# Nanobody replacements against a Xanthomonas helix-turn-helix protein

The target is a helix-turn-helix domain-containing protein from Xanthomonas phaseoli.

Target sequence: MPSRPARARPPSKARLVFAANVKNARREQDLLQKDLHERTGLSLAYLSDVERGKANISIDNADLIARALGRPLHQLLNPCQQQLQTDPP

Starting nanobody, numbered sequentially along the chain: DVQLVESGGGLVQPGGSLRLSCAASESLASINSIAWYRQGPGEQRELVAVITINGYINYADSVKGRFTISRDNAKNMVYLLMSNLRPEDTAVYYCNRGSGSPWGQGTQVTVSS

The predicted pose of the binder on its target:
């Protein structure tokens, strides 16, 4: 067993894909992060962290966000380029 | 600012059906996302269903299979068809586009025997 707690691990590819797909789907719908807050009950700070790939999101919270965006959760985890087009930052 | 007005609520028996309407004051085709919400007595407002301009649709687990959201851009209307209603569906129902739009007055649905 490790002799000290594991330090924060880098975001997985899946977390980064989800973060990008959430941001893109939100912007495509002309929604503010505040609108996701109203649709999900998740805090603005948490939603900001999700979109920046900083939240180790639970499956249940990811599903709430998917419902708020009208998308099936699996679509937001798909890295396929044709699924969502990213705007530059 | 786009105004959305809810209507179609009423008193219905368990197992009954209602269709709620959300009328847009300007072209619905300019609104990329509309959601229905509900707020029961003493409860927080909760998401019920989402429909996007691209045809994506999703529902809260508690209503999936019983409620159907749709939009008719020609009539500038979004609908929520509610079937097999239960007492726990009793709430004021709201539609809202987000982007800072004000909430309407909502429409009351009461499911009681």

All structures and binding effects described here were predicted by computer, and none was measured.

## The surface around target Arg39

The first step was p.Ile34Trp in CDR1. Its predicted effect on binding, judged against the template (the best design so far), was neutral. Like isoleucine, tryptophan only grazed target Arg39, and the nanobody's Tyr37 lost its hydrogen bond to that arginine at no evident cost. The template kept Ile34.

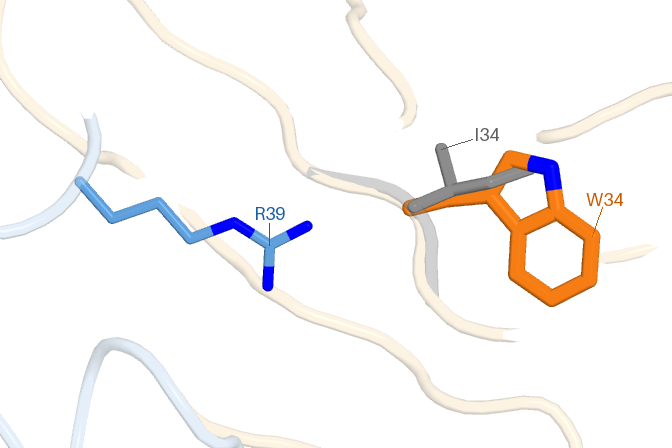
Close-up of p.Ile34Trp near target Arg39, with the old side chain gray, the new one orange and target residues blue. Each close-up shows one of several predicted models, with close polar atoms joined by dashes; the discussion ignores those that don't recur across predictions.

With p.Val50Ile in CDR2, predicted affinity sank below the template's. Valine had rested against target Ala68 and Gly70, whereas isoleucine kept only Ala68. The nanobody also lost the hydrogen bonds from Ile57 and Asn58 to the backbone of target Gly70 and Arg71, respectively. The extra carbon may have nudged CDR2 out of alignment.

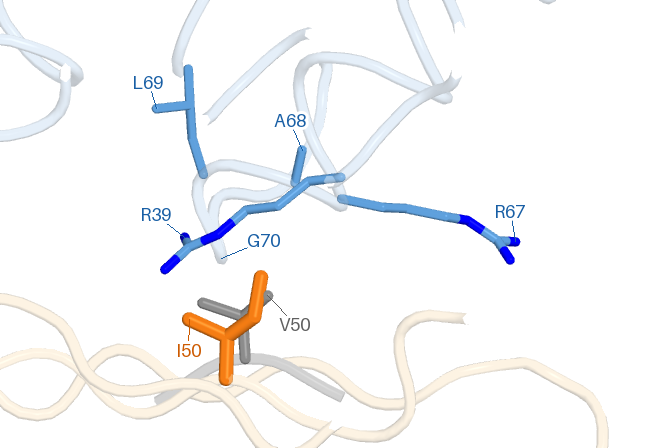
The p.Val50Ile replacement beside target Ala68 and Gly70.

For p.Val50Thr, the computed call was worse. Threonine resembles valine in size but is polar, and it merely brushed target Arg39, Arg67 and Ala68. The same CDR2 hydrogen bonds disappeared, as did that from the nanobody's Asn32 to target Asp30, and new packing of its Trp103 on target Glu38 did not compensate. Valine stayed, apparently suited by both its size and its nonpolar surface.

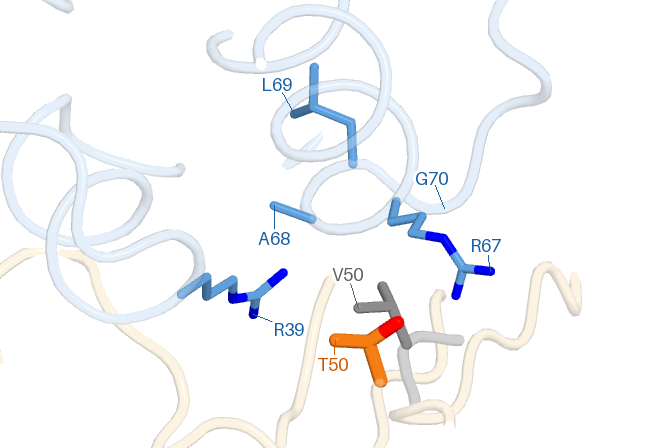
The p.Val50Thr replacement near target Arg39, Arg67 and Ala68.

The predicted effect of p.Ala35Asp in CDR1 was a large reduction in binding. Alanine had lain just within reach of target Arg39, so an acid might have seemed a natural partner, but the variant could not be placed reliably on the target. A larger, charged group may be hard to accommodate there.

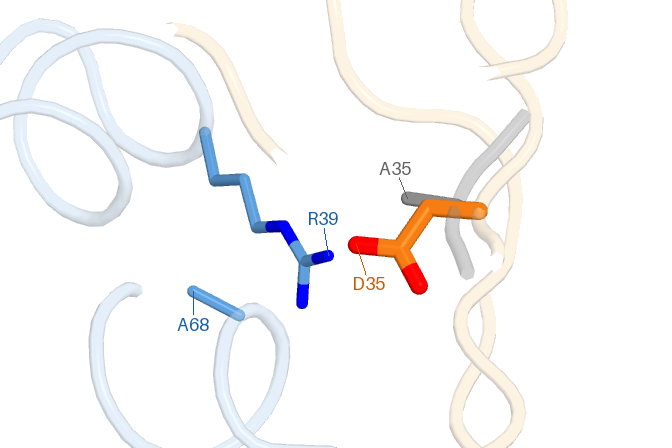
The p.Ala35Asp variant overlaid on the earlier pose, with target Arg39 and Ala68.

The modelled affinity of the CDR1 variant p.Ser33Thr fell far below the template's. Serine had hydrogen-bonded to target Gln29 and Arg39 while nestling against Gln29. Threonine retains the hydroxyl, yet no dependable complex emerged, suggesting that even an added methyl group was too much. The starting design remained the template.

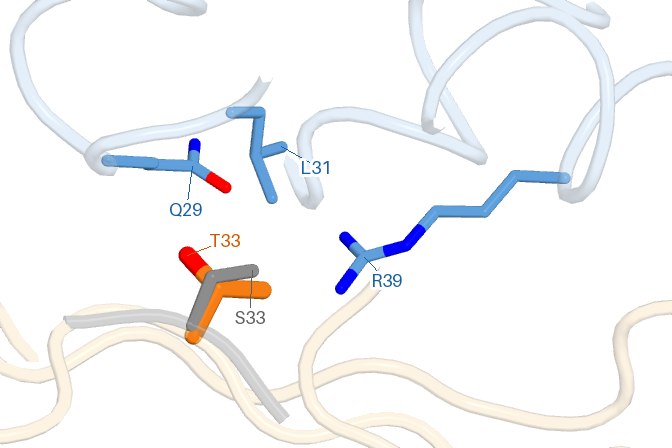
The p.Ser33Thr variant overlaid on the earlier pose, with target Gln29, Leu31 and Arg39.

## CDR2 and the target's Gly70–Arg71 loop

For p.Tyr56Glu, the predicted call was better. Tyrosine had spread across target Gly70, Arg71 and Gln75. Glutamate touched only Arg71 but formed a salt bridge with it, and pairing opposite charges apparently outweighed the broader aromatic contact. This variant became the template.

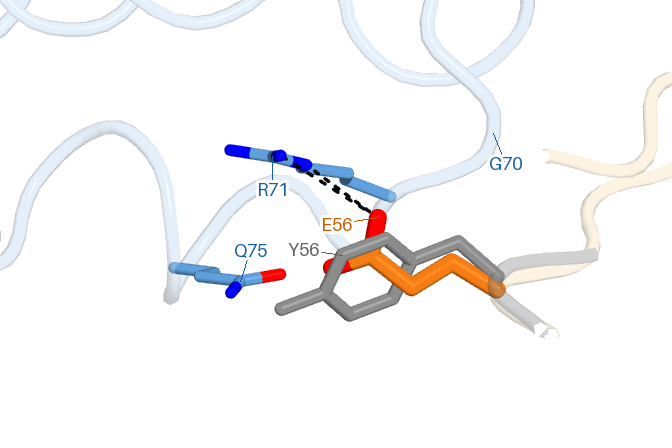
The p.Tyr56Glu replacement with target Gly70, Arg71 and Gln75.

The computed effect of p.Asn58Tyr was a reduction in binding. Asparagine had lain against target Arg67 and Gly70 and hydrogen-bonded to the backbone of Arg71, while tyrosine kept only the Arg67 contact. The nanobody's Val50 also lost its packing, and Ile57 its backbone bond to target Gly70. The ring probably disturbed the close fit of CDR2, so Asn58 was retained.

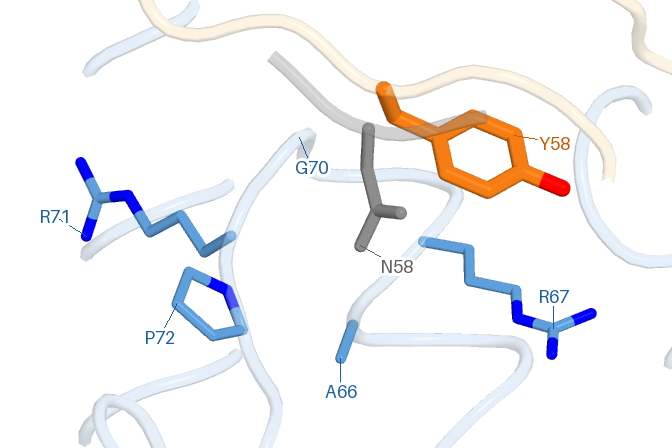
The p.Asn58Tyr replacement beside target Arg67, Gly70 and Arg71.

## The target's Glu28–Asp30 patch and Arg71

With p.Asn32Lys in CDR1, predicted affinity rose above the template's. Asparagine had touched target Gln29 and hydrogen-bonded to Asp30 and the Glu28 backbone. Lysine gave up those bonds and lay along Gln29 and Asp30, while the nanobody's Ala35 settled against target Arg39. No salt bridge appeared, but a positive charge plausibly suited this acidic patch. Lys32 joined Glu56 in the template.

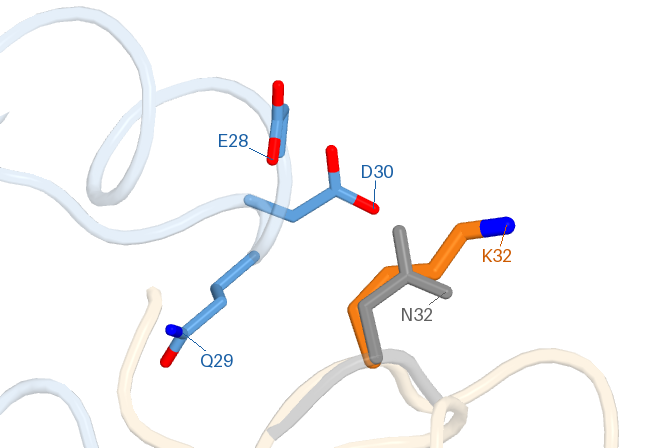
The p.Asn32Lys replacement with target Glu28, Gln29 and Asp30.

For p.Ser33Met, the computed call was far worse. In the template, serine hydrogen-bonded to target Gln29 and Arg39 and fitted against Gln29 and Leu31. Methionine, longer and lacking a hydroxyl, gave no trustworthy binding arrangement. Together with the threonine result, this pointed to a cramped polar site, and serine stayed.

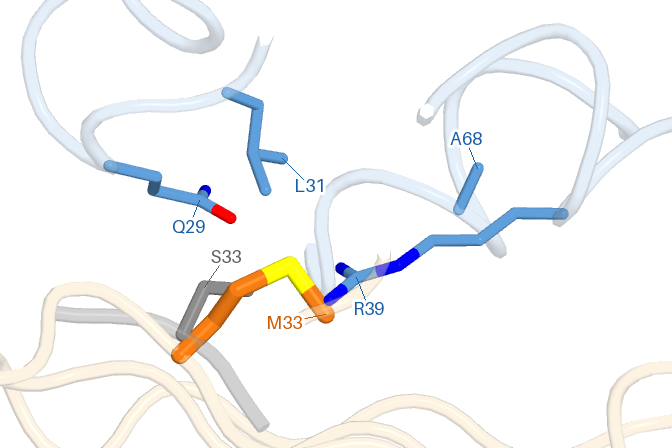
The p.Ser33Met variant overlaid on the earlier pose, with target Gln29, Leu31 and Arg39.

The predicted effect of p.Glu56Gln in CDR2 was a large reduction in binding. Glutamine still lay against target Arg71, but a hydrogen bond replaced the salt bridge, and the nanobody's Ala35 lost its packing on target Arg39. Because the two side chains are nearly identical in shape, the negative charge was likely what mattered. Glutamate was kept.

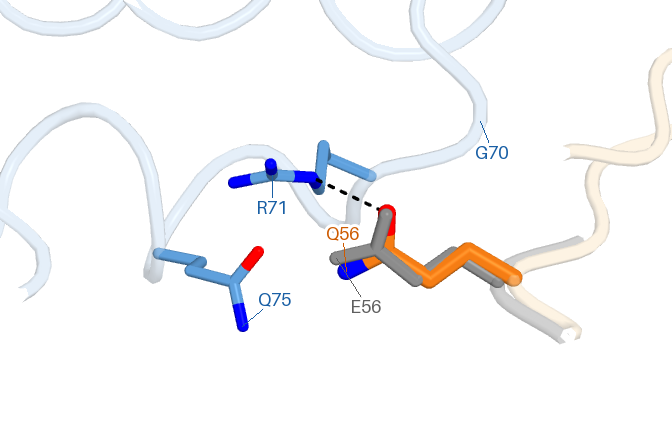
The p.Glu56Gln replacement beside target Arg71.

## CDR3 and CDR1 near target Asp35 and Arg39

The modelled affinity of p.Gly98Glu, in CDR3, dropped far below the template's. Glycine had only skimmed target Asp35, and with glutamate the binding position became uncertain. Repulsion between acids was one possible cause, and simple crowding another.

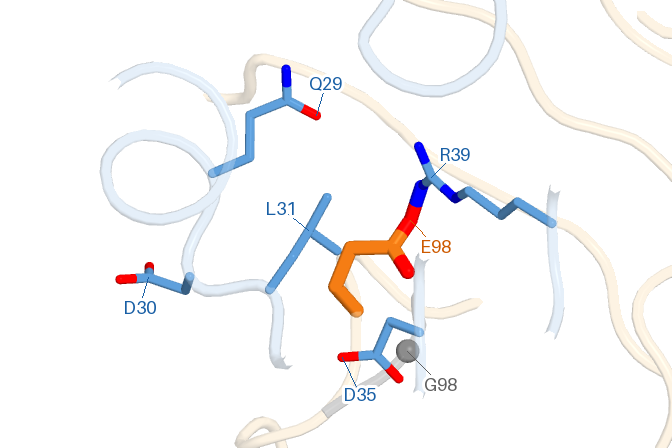
The p.Gly98Glu replacement near target Asp30, Asp35 and Arg39.

For p.Gly98Arg, the predicted call was also far worse. Arginine could in principle have paired with target Asp35, which glycine scarcely reached, yet it gave no reliable complex. Since both charges fared badly, a lack of room or a need for glycine's flexible backbone seemed likelier than repulsion alone. Glycine stayed.

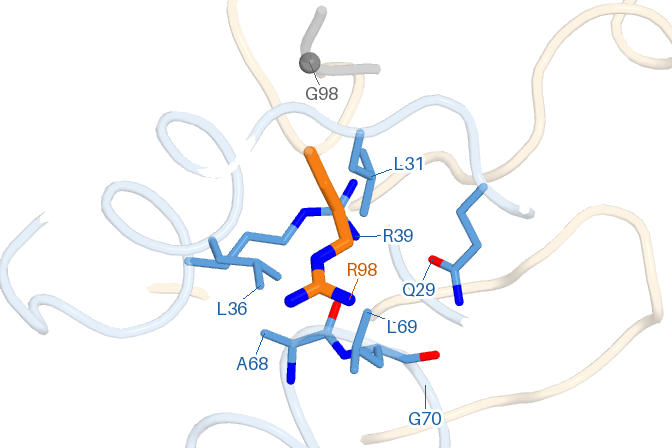
The p.Gly98Arg variant overlaid on the earlier pose, with target Leu31, Leu36 and Arg39.

The computed effect of p.Ile34Glu in CDR1 was a large reduction in binding. Isoleucine's contact with target Arg39 had been marginal, so its loss hardly explained why this variant had no well-defined placement. Tryptophan had been tolerated here, suggesting that a hydrophobic residue supports the nanobody's own structure. Ile34 was retained.

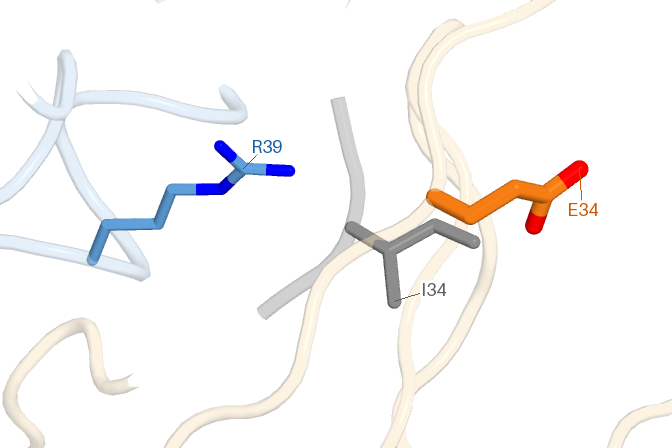
The p.Ile34Glu replacement near target Arg39.

With p.Ser99Leu in CDR3, predicted affinity stayed about level with the template's. Leucine traded serine's hydrogen bond to the target Asp30 backbone for packing on Asp30 and Leu32, and kept the main-chain bond to target Asp35. The nanobody's Lys32 also gained a salt bridge with target Asp30. Gains and losses apparently balanced, and the template kept serine.

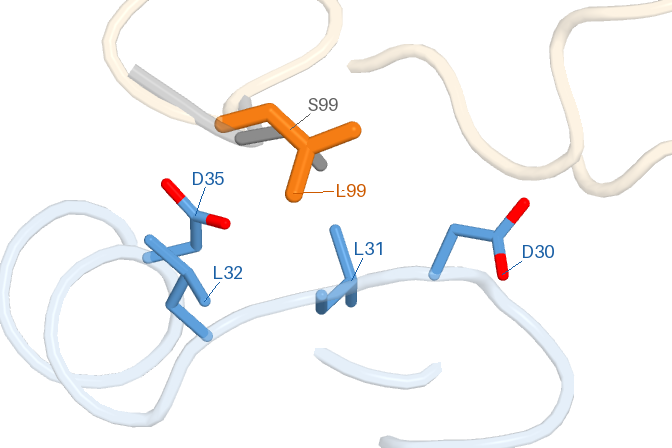
The p.Ser99Leu replacement with target Asp30, Leu32 and Asp35.

## The CDR loops across the target's face

For p.Glu56Phe in CDR2, the computed call was worse. Phenylalanine leaned on target Arg71 but could not form the salt bridge, again suggesting a preference for negative charge. The contacts did not explain why the penalty was milder than with glutamine. Glu56 stayed.

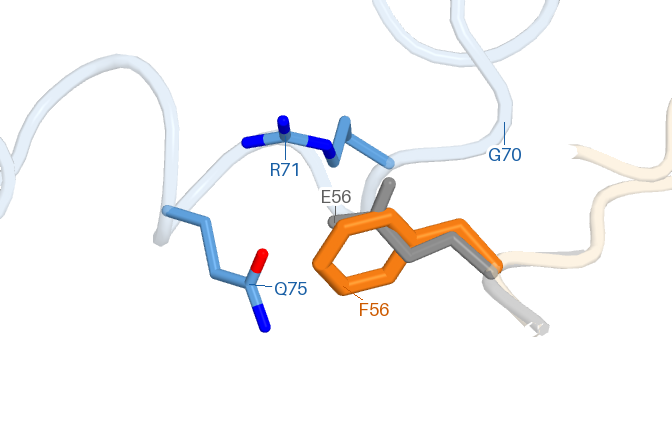
The p.Glu56Phe replacement beside target Arg71.

The predicted effect of p.Lys32His in CDR1 was a reduction in binding. Histidine preserved the packing on target Gln29 and Asp30 and restored a hydrogen bond to the Glu28 backbone, though the nanobody's Ala35 lost its packing on target Arg39. Like asparagine, histidine is mostly uncharged at neutral pH, so charge probably counted for more than that bond. Lysine was kept.

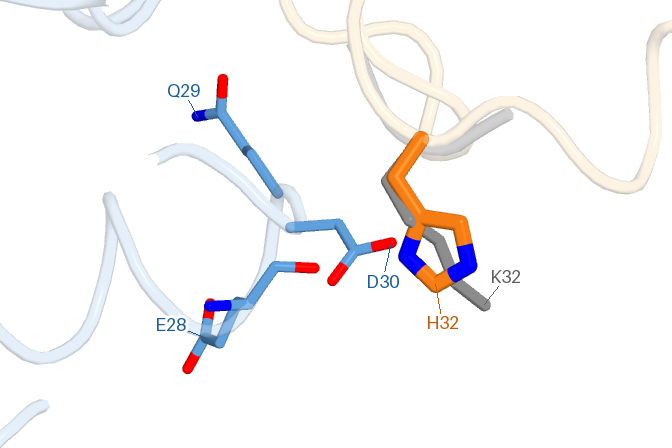
The p.Lys32His replacement with target Glu28, Gln29 and Asp30.

When p.Val50Ile was tried on the current template, modelled affinity sank far below the template's. Isoleucine shifted from valine's site on target Ala68 and Gly70 to touch Arg39, Leu69 and Gly70. The nanobody's Asn58 lost its contact with target Gly70 and its bond to the Arg71 backbone, and Ala35 again eased off target Arg39. The larger side chain seemed once more to unsettle CDR2, and valine stayed.

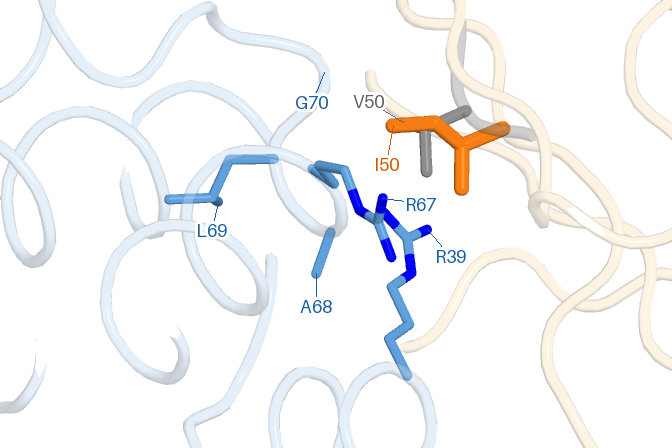
The p.Val50Ile replacement among target Arg39, Ala68, Leu69 and Gly70.

For p.Ile57Tyr in CDR2, the predicted call was better. Both residues made the same backbone-to-backbone hydrogen bond with target Gly70, and the ring added no target contact, so the contacts did not account for the gain. The packing of nanobody Ala35 on target Arg39 disappeared here too, suggesting that it was dispensable. Tyr57 entered the template.

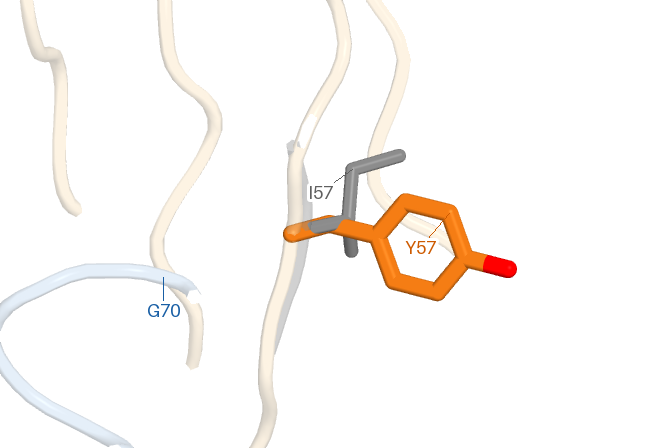
The p.Ile57Tyr replacement beside target Gly70.

The computed effect of p.Gly98Asp in CDR3 was a large reduction in binding. In place of glycine's faint contact with target Asp35, aspartate left the nanobody without a dependable position on the target. Even a short charged side chain was poorly tolerated, consistent with tight space or a backbone that needs glycine. The template was unchanged.

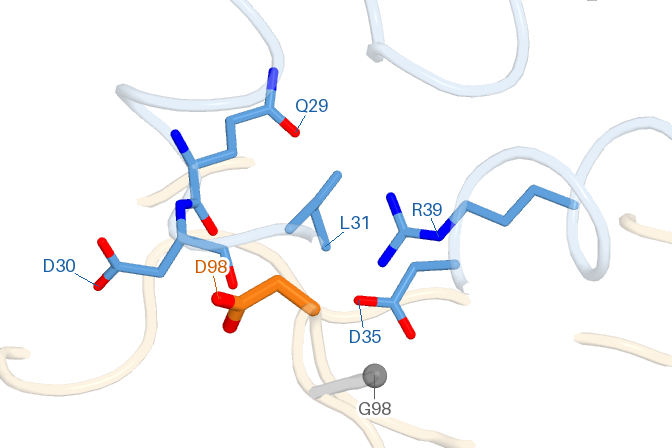
The p.Gly98Asp variant overlaid on the earlier pose, with target Asp30, Asp35 and Arg39.

## The whole interface

The best design overall carried p.Asn32Lys, p.Tyr56Glu and p.Ile57Tyr. It was predicted to bind far better than the starting nanobody, with a confidently modelled interface.

Final sequence: DVQLVESGGGLVQPGGSLRLSCAASESLASIKSIAWYRQGPGEQRELVAVITINGEYNYADSVKGRFTISRDNAKNMVYLLMSNLRPEDTAVYYCNRGSGSPWGQGTQVTVSS

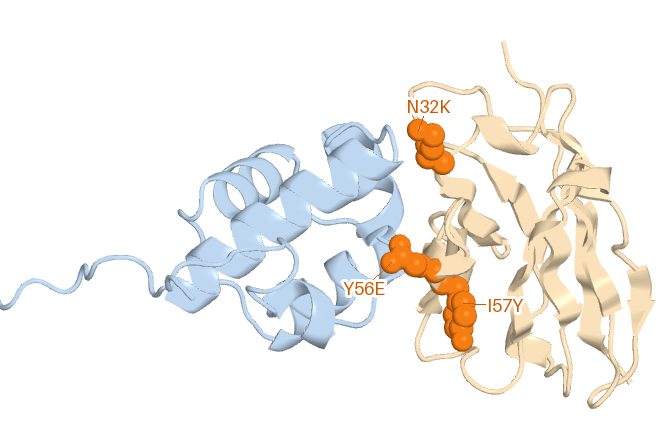
The final complex, with the target pale blue, the nanobody pale orange and the side chains that differ from the start as orange spheres.

The predictions favored complementary charges at two nanobody positions: lysine at 32, beside the target's Glu28–Asp30 patch, and glutamate at 56, paired with target Arg71. Neutral alternatives fared less well at both, even when they offered hydrogen bonds.

Elsewhere they favored compact nanobody residues: Ser33 bonding to target Gln29 and Arg39, nonpolar Val50 on target Ala68 and Gly70, and Asn58 bonding to the target's Arg71 backbone. Position 57 held target Gly70 through its main chain, with tyrosine preferred to isoleucine. Position 99 held target Asp35 the same way and accepted serine or leucine. The framework's Tyr37, Leu47 and Asp61 added contacts around target Arg39, Arg67 and Ala68, but were never varied.

The predictions disfavored extra bulk at nanobody positions 33, 50 and 58, polar threonine at 50, and charged side chains in place of Ile34, Ala35 or Gly98. A charge was favored where a side chain already lay against an oppositely charged part of the target, but not where the original residue scarcely reached one.